Q: The target is a bacterial DUF6876 domain-containing protein: MTDQQTQSLNGNQRNKLREQDLANFYGTEVWYRHPAFRTYLYTEGVQYVAEHGEAYWLLDKIFACHASVPKLSGEDFCSWELNKNAEGHGARLICTDGNYNELYSESILYTDFPLTSIKFYCVNNVLLLPTEY

The starting design is a 92-residue minibinder: MEINLIKIFAKKLLGEKLSEEEEKALEEVDFEGFKEKYSKFPRQGALFAINNYLGGQFKEGEIKNKEDFEKEVKKLEKVLKKYGIKIKLKLQ

Computed backbone of the complex, before any changes:
Amino acid sequence: MTDQQTQSLNGNQRNKLREQDLANFYGTEVWYRHPAFRTYLYTEGVQYVAEHGEAYWLLDKIFACHASVPKLSGEDFCSWELNKNAEGHGARLICTDGNYNELYSESILYTDFPLTSIKFYCVNNVLLLPTEY
Amino acid sequence: MEINLIKIFAKKLLGEKLSEEEEKALEEVDFEGFKEKYSKFPRQGALFAINNYLGGQFKEGEIKNKEDFEKEVKKLEKVLKKYGIKIKLKLQ
Repeated sequence: MTDQQTQSLNGNQRNKLREQDLANFYGTEVWYRHPAFRTYLYTEGVQYVAEHGEAYWLLDKIFACHASVPKLSGEDFCSWELNKNAEGHGARLICTDGNYNELYSESILYTDFPLTSIKFYCVNNVLLLPTEY
Repeated sequence: MEINLIKIFAKKLLGEKLSEEEEKALEEVDFEGFKEKYSKFPRQGALFAINNYLGGQFKEGEIKNKEDFEKEVKKLEKVLKKYGIKIKLKLQ
């Protein structure tokens, strides 16, 4: 029962995610616990991406992979990247370790994520933006 | 063998029946909290479920050809139409 209880007015319709918004996050003072994969946390920056980029599905996917893919369980540092395909609505989701070795990849059949790409780090079960590392 | 939690969540969101083993796996996670978040963001929940239900079946070999894929897509047609989602299978 460690959910973040404070909920301010949602401005979801007002502020669609932009690339420059990511630069506002240098660290976090609030950690959010994932409701289903409860050993995992995410930062204020990642929460902003999920909320304003309509990307909670992406967080869920990343954490589910960490919970279920054995190759990921031994890694202290993972880099996750979503890259939208040049055409259509698909994307490629890729996880690498700290040495650029691919640990996991998957074709996403459909996404309307607003940016052409996004990168996260997962460090000791905390998903964060690179600028927060 | 580990339980595929991603597929289980997708099946549950789509209303598909779960096995006893799959239901037991859900006892260890807060699926209701997961579902509550998606009630606020229903399109994201639909995308999560579609991507992971179809993708999971394809990745696990349960969908082996175009006809099986189209059969599964037809089961989802109401959700696909509701949210304007168009999915195309590209065979390698």

Where do they meet?

A: The binder's fourth helix lies against the target's helical residues Ala55, Tyr56, Trp57, Asp60 and Lys61, and a loop carrying Leu109, Tyr110 and Asp112. Its third helix also meets target Tyr56 and Asp60, while its first reaches target Phe37 and Ala64. All structures and outcomes here are computed predictions, untested by experiment. Each variant is made from the baseline, the best design so far, and compared with it.

Q: Binder Asp30, in a loop, grazes target Pro35, Ala36 and Arg38. Is the binder predicted to attach better after D30L?

A: No, it is predicted to attach less well. No reliable pose emerges, so contacts cannot explain why, though leucine may be a poor substitute for a charged residue at the interface's edge.

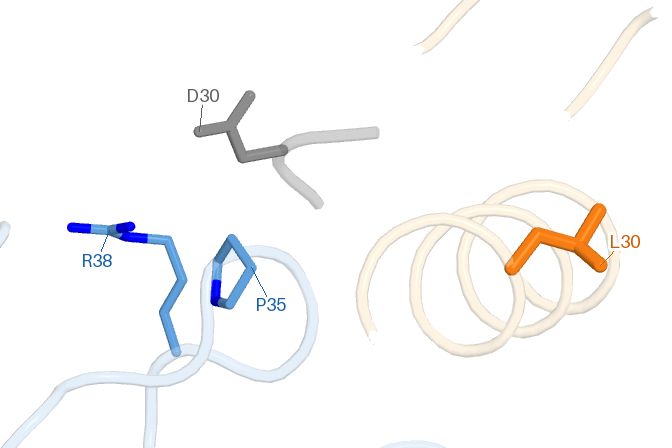
D30L overlaid on the baseline pose near target Pro35 and Arg38, with the old side chain gray, the new one orange and target residues blue. Only one of the repeated predictions is pictured each time, with dashes for its possible hydrogen bonds; only those that persist from model to model count as bonds in the text.

Q: Binder Lys40, in helix 3, has no lasting target contact, and loop residue Lys86 only brushes target Tyr110. Is K40R/K86I a stronger binder in the predictions?

A: No, it is predicted to be weaker. Its placement is uncertain, and the sparse original contacts do not say which mutation is responsible.

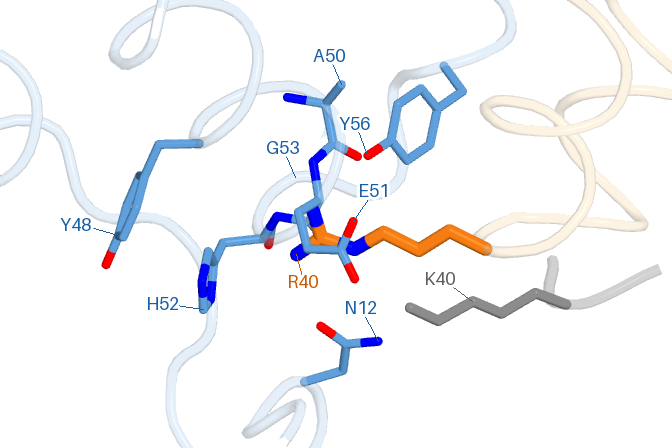
K40R overlaid on the baseline pose near target Glu51, His52 and Tyr56.

Q: In binder helix 4, Arg43 hydrogen-bonds to target Tyr110 and forms a salt bridge with Asp112. Its neighbour Gln44 rests against target Glu54 and Tyr56 and hydrogen-bonds to the backbone of Ala55, Tyr56 and Trp57. Is R43Y/Q44L an upgrade?

A: No, it is a predicted downgrade, with no dependable pose. Tyrosine lacks arginine's charge and leucine's side chain cannot hydrogen-bond, so either loss could matter.

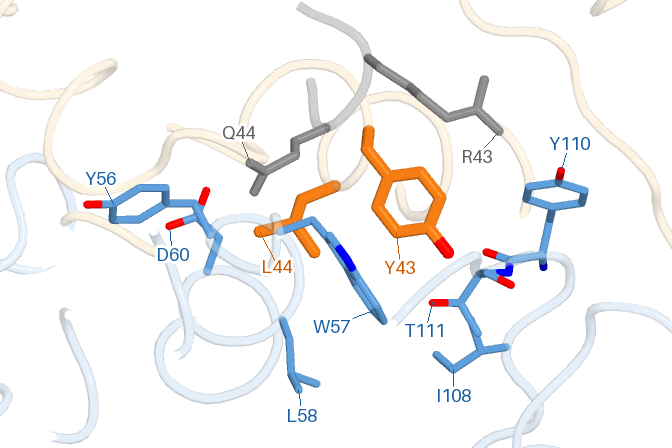
R43Y/Q44L overlaid on the baseline pose near target Tyr56, Trp57 and Tyr110.

Q: Binder Asn52, also in helix 4, hydrogen-bonds to target Lys61. Is N52Y expected to leave the target more firmly bound?

A: No, less firmly, according to the prediction. The new contacts are uncertain, but a bulky ring may not fit where a short amide meets the lysine.

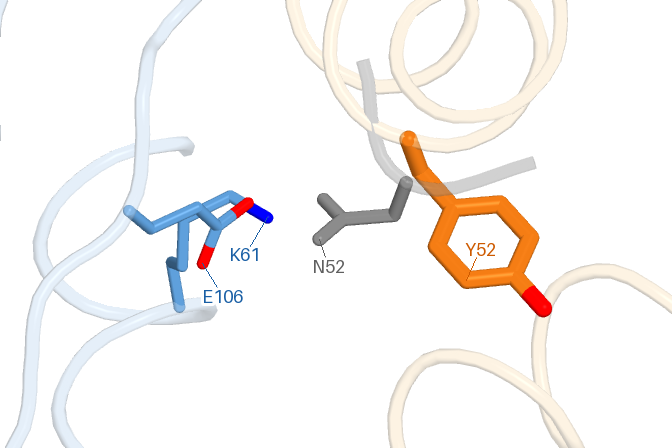
N52Y beside target Lys61 and Glu106.

Q: Q44L/G55V changes the binder's backbone-binding Gln44 and, further along that helix, Gly55, which skims target Leu109. Is this a worse binder in the model?

A: Yes, it is modelled to bind worse, without a settled pose. Losing glutamine's hydrogen bonds is a plausible cause, although valine could also crowd the target loop.

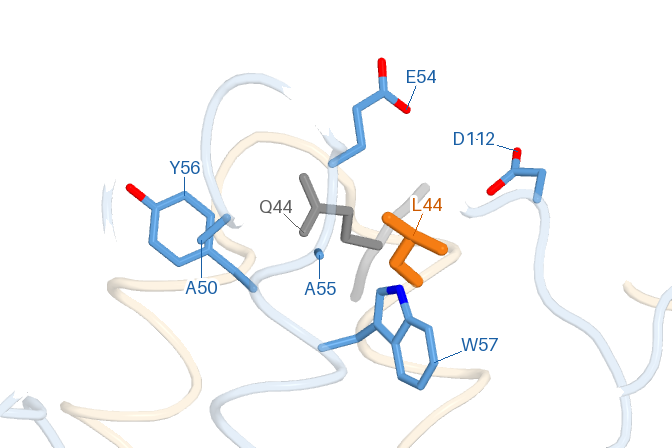
Q44L overlaid on the baseline pose near target Glu54, Ala55, Tyr56 and Trp57.

Q: Binder Leu47, in helix 4, leans on target Tyr110. Does L47M strengthen or weaken the predicted complex?

A: It does neither in the model, so leucine stays. Methionine finds no consistent target contact, the pose shifts, and binder Phe34 loses its packing against target His34. These changes do not explain the even result.

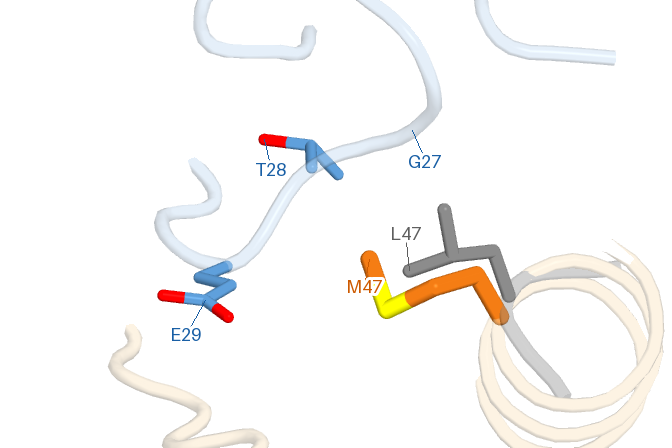
L47M near target Gly27, Thr28 and Glu29, with the old binder overlaid on the new pose.

Q: Binder Gly33, in helix 3, lightly touches target Pro35. Is attachment predicted to improve with G33A/N52F, which also replaces the asparagine bonded to target Lys61?

A: No, poorer attachment is predicted, and the geometry is unresolved. Both variants with a ring at binder position 52 fare worse, suggesting a preference for the small polar residue, though alanine may contribute here.

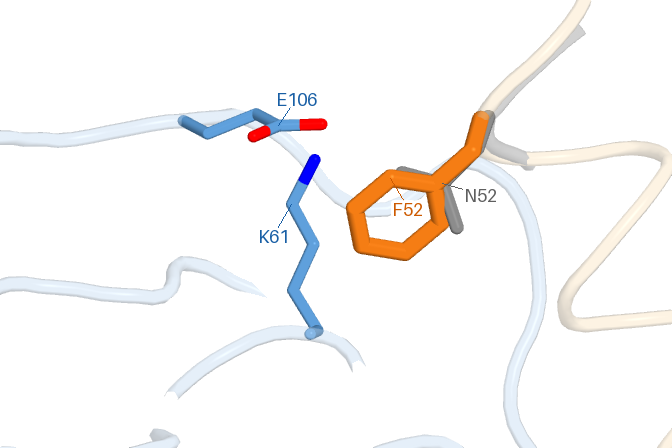
N52F overlaid on the baseline pose near target Lys61 and Glu106.

Q: R43N changes only the binder arginine that engages target Tyr110 and Asp112. Is this variant computed to be stronger?

A: No, it is computed to be weaker, with no trustworthy pose. This isolates binder Arg43: asparagine is polar, but probably lacks the reach and charge needed opposite the target's aspartate.

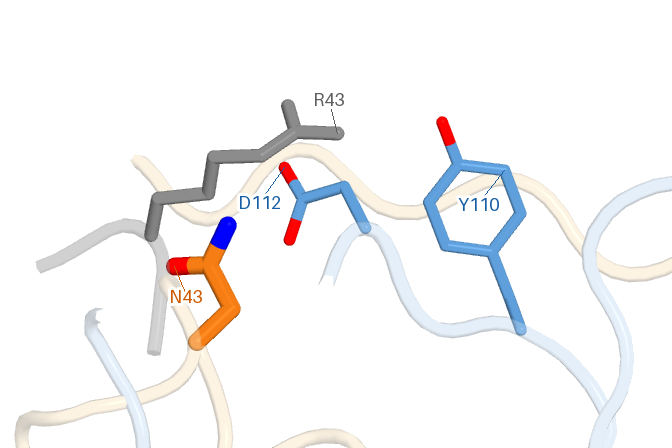
R43N overlaid on the baseline pose near target Tyr110 and Asp112.

Q: Binder Tyr38, in helix 3, packs against target Asp60 and hydrogen-bonds to it and to the Trp57 backbone. Binder Lys40 has no regular partner. Is Y38I/K40R an upgrade?

A: No, the prediction is a downgrade, and the binder cannot be placed reliably. Losing tyrosine's hydroxyl is a likely cost, but K40R appears in another unfavourable pair and cannot be cleared.

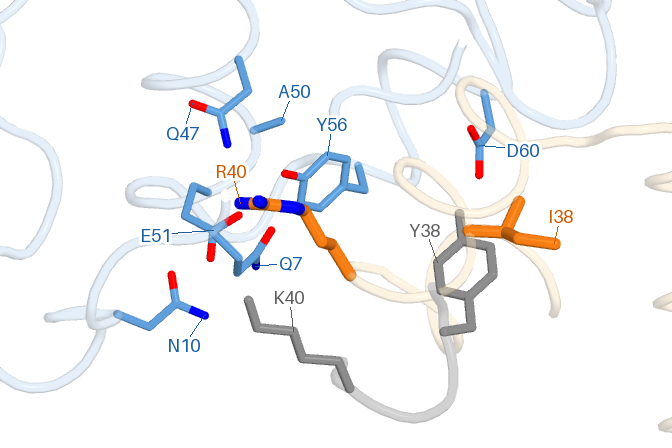
Y38I/K40R overlaid on the baseline pose near target Glu51, Tyr56 and Asp60.

Q: Binder Ile6, in helix 1, sits against target Ala64, while binder Gln44 bonds to the target backbone. Does I6R/Q44H hold the target more firmly in the model?

A: No, the modelled hold is less firm, with no clear arrangement. Arginine puts a long, charged chain at a nonpolar contact, and histidine may not reproduce glutamine's bonding geometry. Either could be responsible.

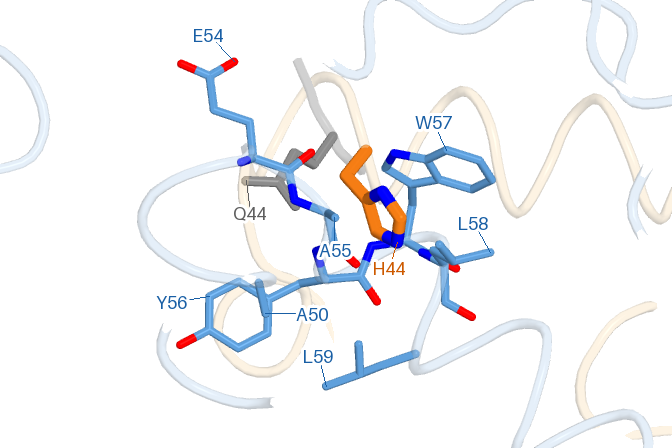
Q44H overlaid on the baseline pose near target Ala55, Tyr56 and Trp57.

Q: I6A/F9I changes binder Ile6, against target Ala64, and binder Phe9, which lies in the same helix against target Ala36 and Phe37. Is it predicted to bind worse?

A: No, it is predicted to bind far better, and becomes the baseline. Binder Ala6 only grazes target Lys61 and Ala64, and binder Ile9 brushes target Phe37. The gains lie elsewhere: binder Leu5 meets target Ser68, binder Val29 meets target Phe37, and binder Asp30 makes a backbone-to-backbone hydrogen bond with target Ala36. Smaller side chains may let this region settle closer, though neither mutation can be credited alone.

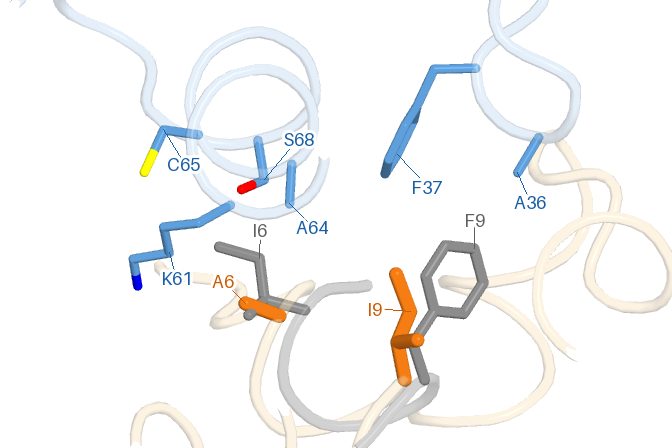
I6A/F9I with target Ala36, Phe37, Lys61, Ala64 and Ser68.

Q: In this baseline's helix 4, Phe48 packs against target Trp57, Asp60 and Lys61. Binder Asn51 touches target Ile108 and hydrogen-bonds to the backbone of Leu109 and Tyr110. Does F48L/N51R strengthen or weaken the modelled complex?

A: It is predicted to weaken it greatly, leaving no credible pose. Leucine offers less packing surface, and arginine is probably too long for those backbone bonds, but their effects are not separated.

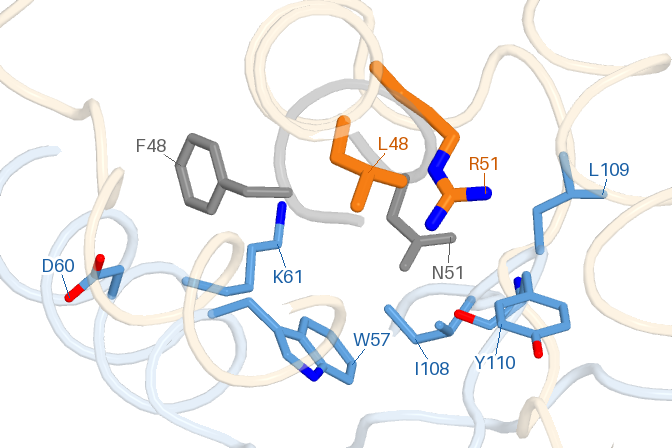
F48L/N51R overlaid on the baseline pose near target Trp57, Lys61, Leu109 and Tyr110.

Q: Binder Leu5, in helix 1, now rests on target Ser68. Is the binder expected to attach better after L5W?

A: No, predicted attachment is about as before, so leucine remains. Tryptophan contacts target Phe37, Ala67 and Ser68, and its backbone hydrogen-bonds to that serine, as does the backbone of binder Ile3. Binder Glu2 and Asn52 gain packing against target Pro70 and Lys61 respectively, but binder Leu47 loses target Trp57. Gains at the edge may be offset at the centre.

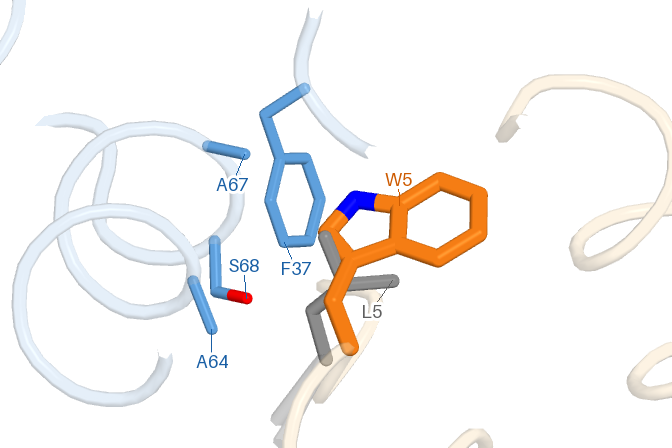
L5W with target Phe37, Ala64, Ala67 and Ser68.

Q: Binder Gln44 now nestles against target Glu54, Tyr56 and Trp57, bonding to the backbone of Ala55 and Tyr56. Is Q44R a stronger binder by prediction?

A: No, it is predicted to be far weaker. Arginine keeps contact with target Tyr56 and forms a salt bridge with Asp60, but the backbone bonds disappear. Binder Lys37 loses its own bridge to that aspartate, and binder Ile85 loses target Tyr110. Glutamine's fit to the backbone seems hard to replace, consistent with the variants carrying leucine or histidine here.

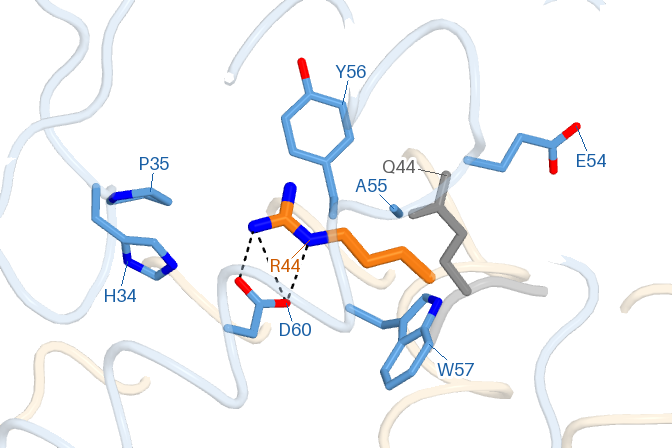
Q44R with target Glu54, Ala55, Tyr56, Trp57 and Asp60.

Q: Binder Gly33 barely reaches target Pro35, and binder Phe41, in a loop, lies against target Tyr56. Is G33S/F41R an upgrade?

A: No, it is a predicted sideways move and is not kept. Serine packs against target Pro35, while arginine retains target Tyr56 and adds a salt bridge to Glu51. However, binder Lys37 and Phe48 lose packing against target Tyr56 and Lys61 respectively, and binder Arg43 loses its hydrogen bond to target Tyr110. The changes may simply cancel.

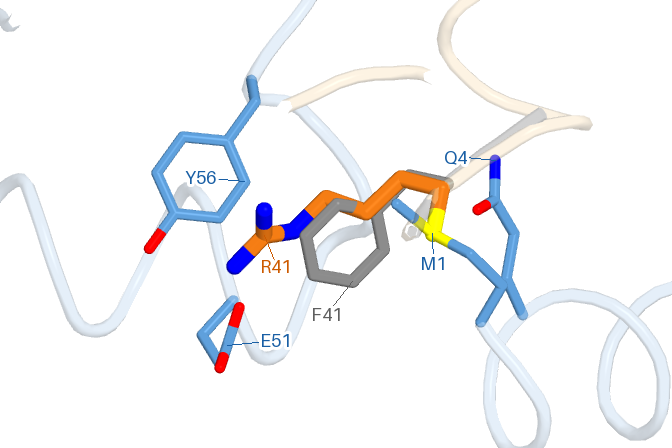
F41R with target Glu51 and Tyr56.

Q: Binder Leu47 now touches both target Trp57 and Tyr110. Does L47I leave the target more firmly bound in the model?

A: Yes, firmer binding is predicted, and it becomes the baseline. Isoleucine keeps both aromatic partners, and binder Glu2 gains contact with target Pro70. Branching nearer the backbone may suit this space better than leucine or flexible methionine, though the contacts alone do not establish that.

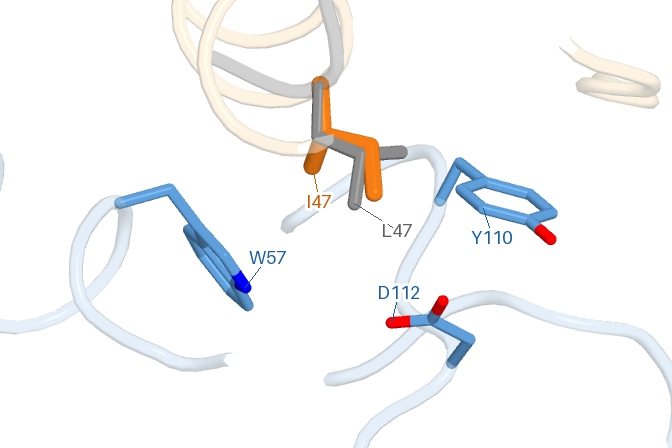
L47I with target Trp57, Tyr110 and Asp112.

Q: Which design ranks best overall?

A: The one carrying I6A/F9I/L47I, predicted to bind far better than the start, with a confidently modelled interface: MEINLAKIIAKKLLGEKLSEEEEKALEEVDFEGFKEKYSKFPRQGAIFAINNYLGGQFKEGEIKNKEDFEKEVKKLEKVLKKYGIKIKLKLQ

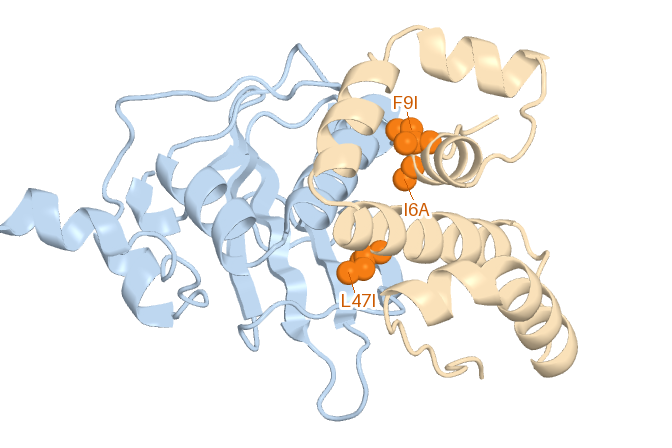
The whole final complex, with the target pale blue, the binder pale orange and the I6A/F9I/L47I side chains as orange spheres.

Q: What does this target want from a binder?

A: The predictions favor well-matched polar side chains on binder helix 4: Gln44 for the backbone of target Ala55 and Tyr56, Arg43 for target Tyr110 and Asp112, and a compact Asn52 for target Lys61. Beside them, they favor a branched, nonpolar Ile47 against target Trp57 and Tyr110, and in binder helix 1, the smaller pair Ala6 and Ile9.

Binder Tyr38 at target Asp60, binder Phe48 at target Trp57 and binder Asn51 at the target's Leu109 and Tyr110 backbone also look worth keeping, though each is changed only alongside another mutation.

The predictions argue against replacing binder Gln44, removing the long, charged side chain at 43, or putting a ring at 52 or leucine at 30. Extra contacts at the rim bring no predicted gain in the variants that give up others nearer the centre.